The starting design is a 92-residue minibinder that lays its first helix, two strands and nearby loops against a bacterial DUF4258 domain-containing protein.

Target sequence: MKITFSRHAKRRGKLYKISEEAVKNILERKNLSQGNHEIIEDIEGFKYPLKIVISVEKDIITVITNYPLKKGRKK

Starting design: MPKVELKLKSGKTIIIEQQDDEALLLTYVDKDGKEKEIGDFGLKYPVPFDSLVEEIQQSFDEAGVDLSEEEAEEIVDAGIDFWNENIKPLLQ

In silico complex, binder last:
Amino acid sequence: MKITFSRHAKRRGKLYKISEEAVKNILERKNLSQGNHEIIEDIEGFKYPLKIVISVEKDIITVITNYPLKKGRKK
Amino acid sequence: MPKVELKLKSGKTIIIEQQDDEALLLTYVDKDGKEKEIGDFGLKYPVPFDSLVEEIQQSFDEAGVDLSEEEAEEIVDAGIDFWNENIKPLLQ
Repeated sequence: MKITFSRHAKRRGKLYKISEEAVKNILERKNLSQGNHEIIEDIEGFKYPLKIVISVEKDIITVITNYPLKKGRKK
Repeated sequence: MPKVELKLKSGKTIIIEQQDDEALLLTYVDKDGKEKEIGDFGLKYPVPFDSLVEEIQQSFDEAGVDLSEEEAEEIVDAGIDFWNENIKPLLQ
């Protein structure tokens, strides 16, 4: 499986300081079927779980976006 | 590059413009006409509507601009319409 990042996902990763390597490690541990998935995962060093939105087509995983889910906001 | 001014039901003004072939750029304009960059809004790849709304809400929150869920829904709808009308037909 080949993992690629959209430009949007790269920009969001820089904004939130999300390592592409960390995202790849999470995805490599998953058994992912064809189609779209939303993955929520805790990662070391973050206060919030990470949401990763992907599309799987054939042998390519595209990370469409990734961002922290800020449950710690006062809402 | 195409762009549009979106006026929300609340009265807030958002500028929507093309950033590149994958995303729009959103800018908030306050009552004094001062612009505050919100960030990009990725539309090249399909994403569930609720996830787009969630991401937009977080972008505004990071920029320090209050935005309700209903306001975020308006922006997502307008962004998709803008994309489909002005950008998607030019992509091959």

Every structure and binding outcome here comes from computation, with no experimental measurement behind it.

The binder's acidic D20, D21, E22 and D40 face a basic target helix carrying R7, H8, R11 and R12. Binder loop residues Y45 and V47 rest on the target's strands, while the binder's first helix sets E54, E55 and Q58 around target Y67. Each candidate edits the parent sequence, meaning the best binder so far.

D21L/D40S/V47E gives a large predicted loss. In the parent, loop residue D21 pairs with target R7, strand residue D40 pairs with target R11 and R12, and V47 touches target V53. No reliable pose emerges, but removing two acids and charging a hydrophobic contact could both hurt.

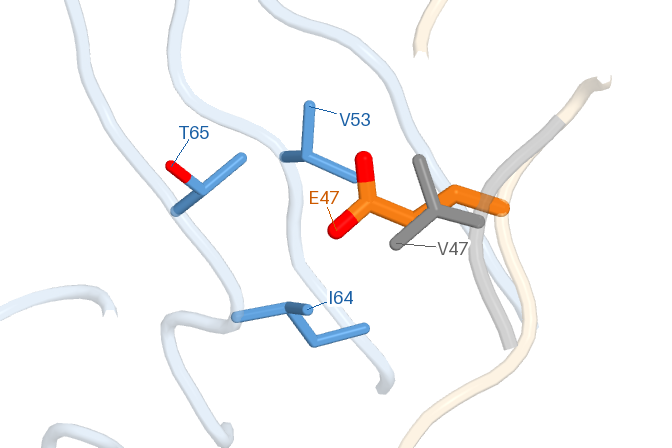
V47E overlaid on the parent's pose, with the old side chain gray, the new one orange and target V53, I64 and T65 blue. These views use one predicted model apiece and draw its polar contacts as dashes; some don't hold up in repeat predictions, and the text doesn't count them.

With E22V/V47A/E55G, predicted affinity falls sharply. Valine cannot keep E22's salt bridge to target R7, and alanine offers less surface to target V53. Glycine removes the side chain that bonded to target H8, T65 and R12, and may also loosen the helix. The candidate's placement is uncertain.

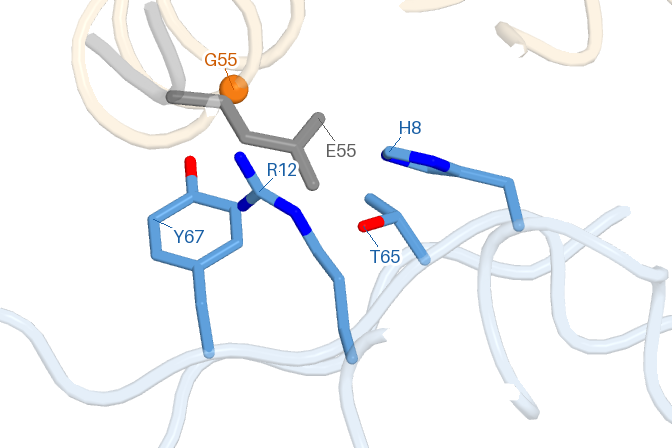
E55G beside target H8, R12, T65 and Y67.

D21E/E54I/E55W ranks far lower. The loop acid grows longer, and two helix glutamates that paired with target K51 and R12 become hydrophobic. Lost charge and tryptophan's bulk are plausible causes, though there is no dependable structure to check.

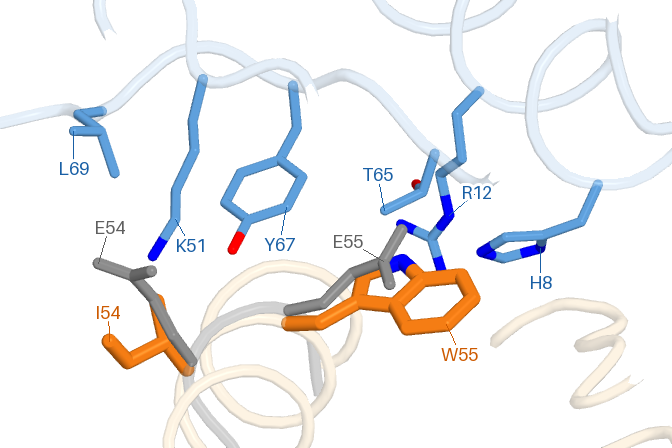
E55W and E54I on the parent's pose, near target R12, K51 and Y67.

D21G/E22P/D40Y is a much poorer predicted binder. It strips out three acids that faced target R7, R11 and R12. The model cannot place it confidently, perhaps because that basic helix has lost so much complementary charge.

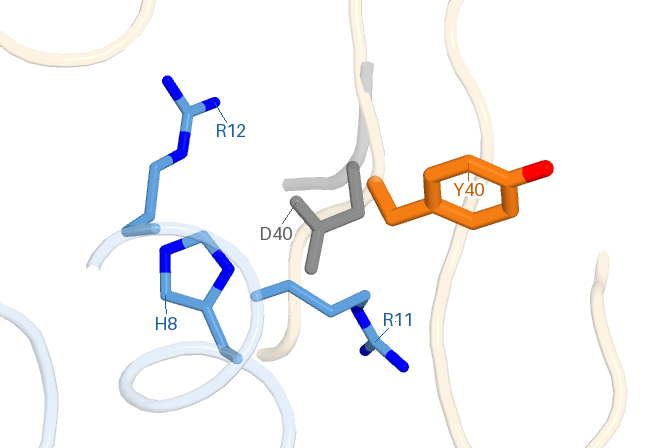
D40Y on the parent's pose, with target H8, R11 and R12.

Computed binding goes down with P2E/E55D/Q58E. Loop residue P2 had no regular target partner. The shorter D55 may miss target H8 and T65, while E58 lacks the amide that donated a hydrogen bond to the backbone of target P68. The pose is unresolved.

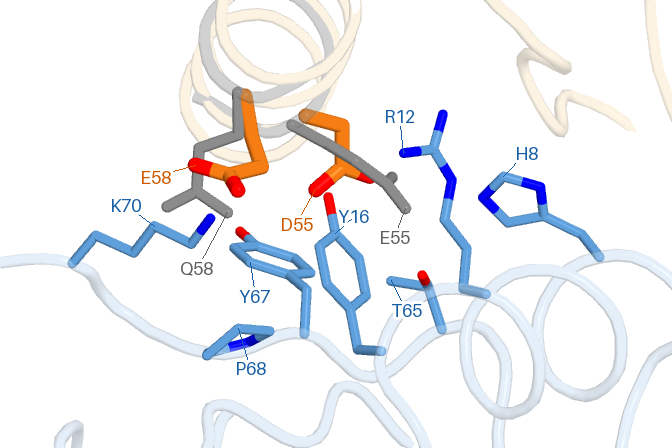
E55D and Q58E on the parent's pose, near target H8, T65 and P68.

E22A/F41L/E55P brings a steep predicted loss. The acids at 22 and 55 that paired with target R7 and R12 disappear, and strand residue F41, which only grazed target H8, becomes smaller. Proline probably distorts the helix too, although no trustworthy pose shows this.

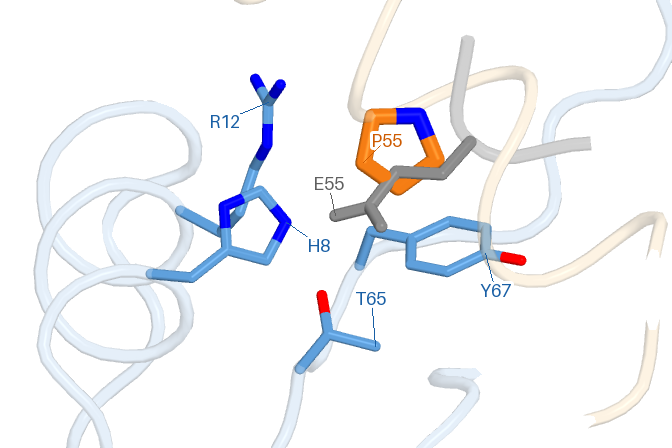
E55P with target H8, R12, T65 and Y67.

For D20Y/E22S/D61E, predicted affinity falls a long way. D20 bridged from its strand to target R7 and R11, and E22 also engaged R7, whereas helix residue D61 had no lasting contact. The geometry is uncertain, but losing the arginine partners seems the likelier cause.

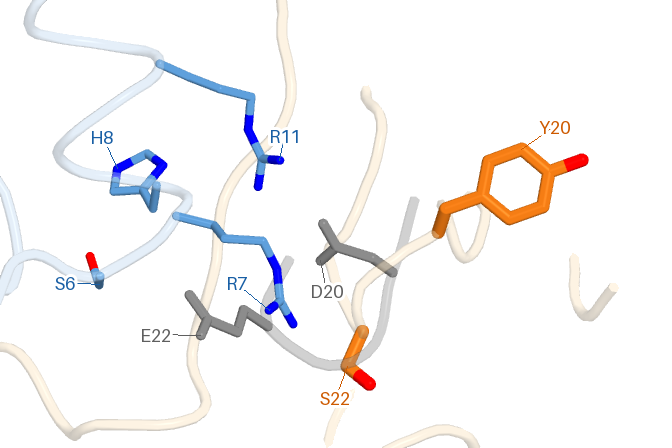
E22S and D20Y on the parent's pose, beside target R7 and R11.

A23M/Y45F/E55L gives a large predicted gain and becomes the parent sequence. Strand residue A23 scarcely reached target R11, but the long, flexible methionine lies against target R7, H8 and R11. F45 retains target S6 and I64 without a hydroxyl. L55 gives up glutamate's polar bonds while still touching target R12 and Y67. Added nonpolar contact along the arginines may explain the gain, though no edit is isolated.

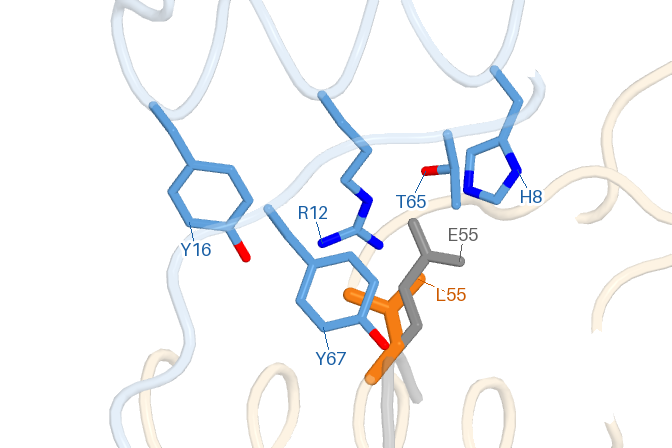
E55L among target H8, R12, Y16, T65 and Y67.

D21E/F45P/E54D ranks lower than this new parent. E21 loses the salt bridge to target R7, and P45 keeps target I64 but leaves target S6. D54 preserves the contacts with target K51 and Y67, so suspicion falls on the two loop edits.

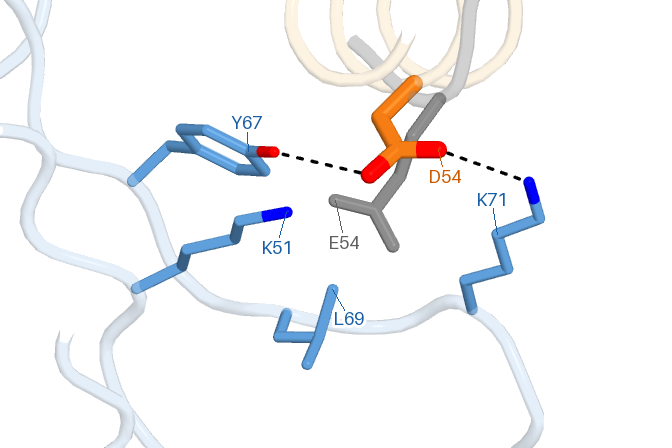
E54D near target K51, Y67, L69 and K71.

M23A/D50N/L55E is a poorer predicted binder. E55 recovers its bonds to target H8, T65 and R12, but A23 gives up methionine's contact with the target helix. Position 50, in the binder's helix, has no steady partner before or after. The pattern suggests that methionine's packing matters.

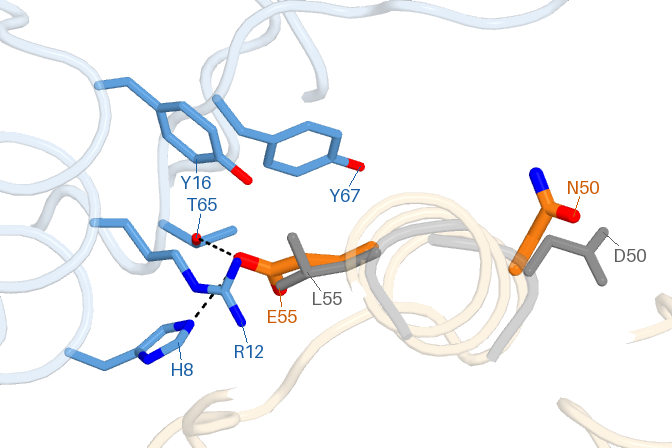
L55E and D50N with target H8, R12, T65 and Y67.

Computed binding drops steeply with D30K/F41Y/P46K. Strand residue D30 made no stable contact, F41 brushed target H8, and loop residue P46 skimmed target N36 and I64. These faint contacts do not explain the result, and the candidate has no reliable pose.

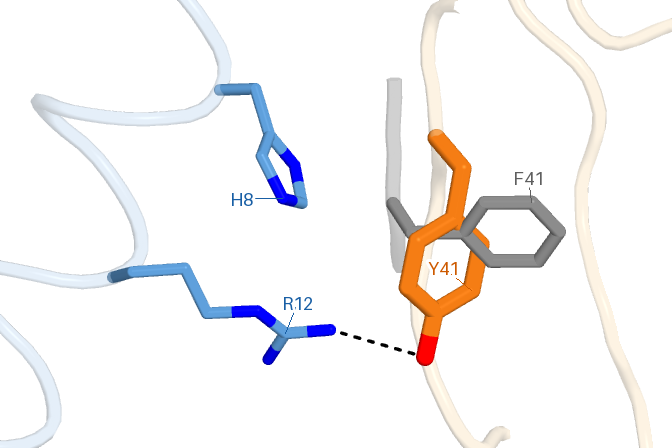
F41Y beside target H8 and R12.

S51A/Q58N/E69N produces a large predicted loss. Alanine removes a helix hydroxyl that bonded to target E38 and K51, and asparagine may be too short to reach the backbone of target P68 and K70 as Q58 did. E69, in the second helix, had no consistent partner. Without a credible pose, the cause stays open.

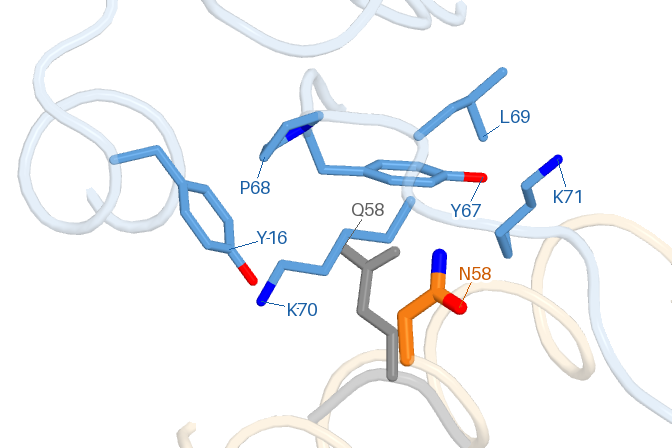
Q58N near target Y67, P68 and K70.

With E54D/L55E/S59D, predicted affinity rises sharply, and this candidate becomes the parent sequence. D54 pairs with target K71 instead of K51 while keeping target Y67. E55 again bonds to target H8, T65 and R12, and D59 replaces serine's hydrogen bond to that arginine with a salt bridge. E54D and L55E each appeared in a poorer candidate, so the benefit may come from D59 or from the combination, which sets two helix acids on target R12 while retaining binder M23.

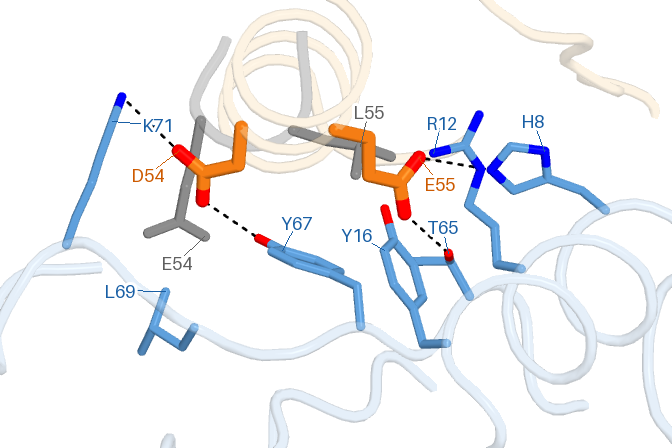
L55E and E54D with target H8, R12, Y67 and K71.

D40R/D50Y/D59E ranks far below the new parent. Arginine puts a positive charge where D40 paired with target R11, tyrosine removes the salt bridge that D50 now makes to target K51, and E59 lengthens a partner of target R12. Charge repulsion is a reasonable suspect, though the placement is unreliable.

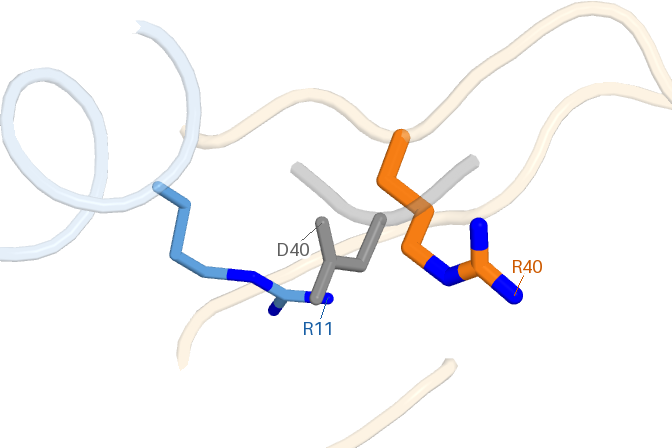
D40R beside target R11.

F45Y/D50N/Q58H is a far poorer predicted binder. Y45 touches the same target residues as F45, but N50 loses target K51, and H58 leaves target K70 for Y16 and Y67. The whole binder shifts, and its F41 comes away from target H8 and R12, so the helix edits may have disturbed the wider fit.

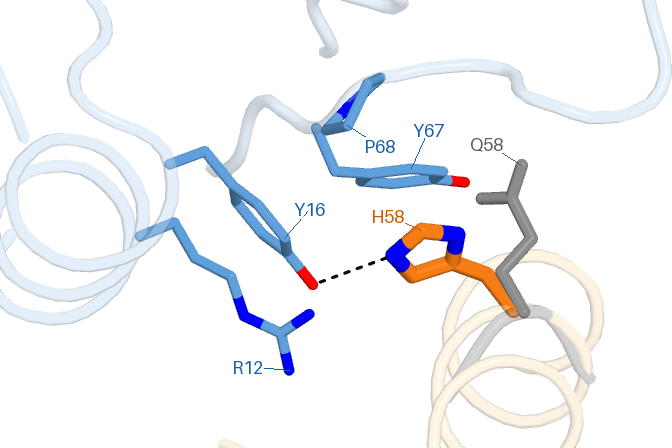
Q58H with the parent overlaid on the new pose, near target Y16, Y67 and P68.

E35P/L43S/D54E sends computed binding down sharply. E54 keeps target Y67 but loses the salt bridge to target K71. Strand position 35 stays out of contact, and loop residue S43 only brushes target S6 and H8. Nearby, binder F41 and G42 lose their hold on target H8, so altered local structure may also contribute.

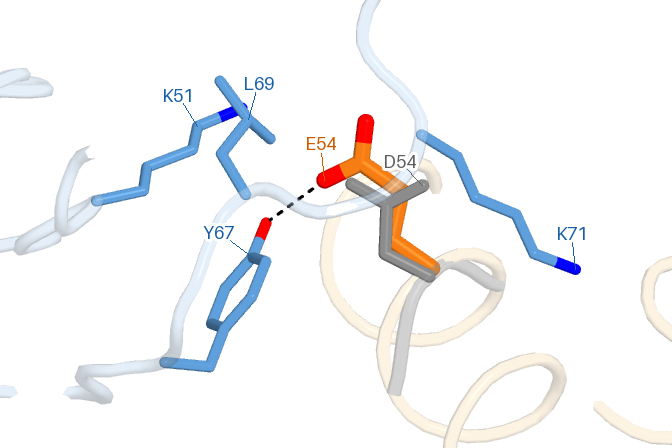
D54E with target K51, Y67, L69 and K71.

E22I/D40Y/E55D leads to a heavy predicted loss. Isoleucine replaces an acid lying against target R7, tyrosine cannot form D40's salt bridge with target R11, and D55 has less reach toward target H8, T65 and R12. No firm pose is found, and any of these could contribute.

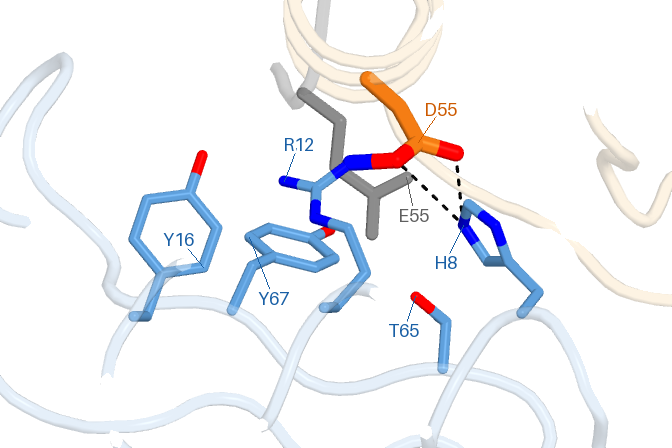
E55D among target H8, R12, Y16, T65 and Y67.

Predicted affinity falls with Y28F/D50N/Q58I. Strand position 28 has no steady contact either way. N50 drops the salt bridge to target K51, and I58 touches target Y16 instead of K70. Binder E55 also loses its salt bridge to target R12, suggesting that the new hydrophobic contact does not repay the lost charge pairing.

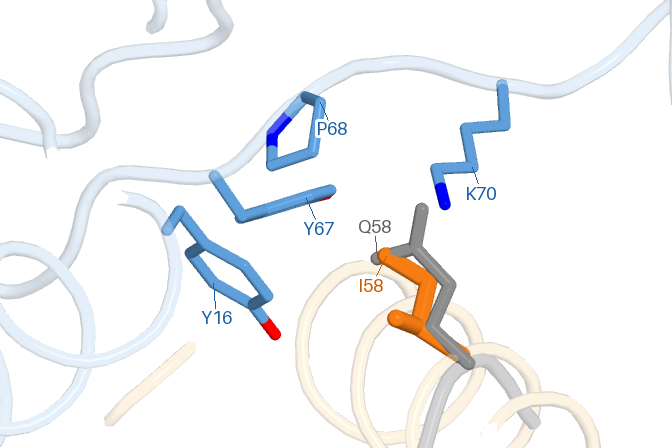
Q58I near target Y16, Y67, P68 and K70.

E22L/D40S/E55R ranks much lower. It removes acids facing target R7, R11 and R12, and puts an arginine where E55 paired with the last of these. Electrostatic mismatch is the likely reason, although the complex cannot be modelled with confidence.

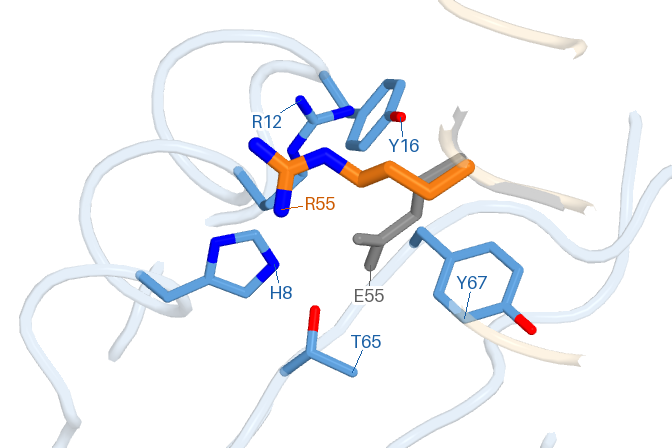
E55R on the parent's pose, beside target H8, R12, T65 and Y67.

The best design overall is the E54D/L55E/S59D candidate, which has a confidently predicted interface and ranks far above the start. Its net edits are A23M/Y45F/E54D/S59D, since position 55 has returned to glutamate.

Final sequence: MPKVELKLKSGKTIIIEQQDDEMLLLTYVDKDGKEKEIGDFGLKFPVPFDSLVDEIQQDFDEAGVDLSEEEAEEIVDAGIDFWNENIKPLLQ

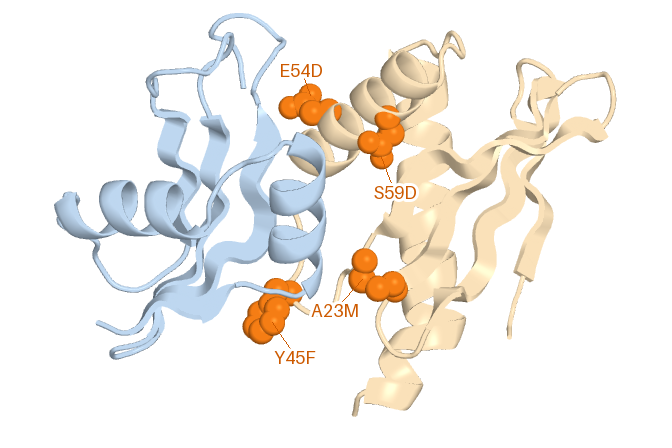
The final complex, with the target pale blue, the binder pale orange and side chains that differ from the start as orange spheres.

The predictions favor a binder that surrounds this target's basic helix with acids: D20 and D21 for target R7, D40 for target R11, and E55 and D59 for target R12. They also favor nonpolar packing alongside those charges, with M23 along target R7 and R11, F41 against target H8 and R12, and F45 and V47 over target I64. On the binder's helix, the preferred set is an acid at 50 for target K51, a small hydroxyl side chain at 51 for target Y67, a short acid at 54 for target Y67 and K71, and glutamine at 58 beside target K70.

Because the edits come in groups, each preference is an inference. The predictions argue against stripping acids from the arginine-facing surface, adding positive charge there, or putting proline or glycine into the contact helix. Even edits that keep the charge deserve care, since a change in length can alter which partner an acid reaches.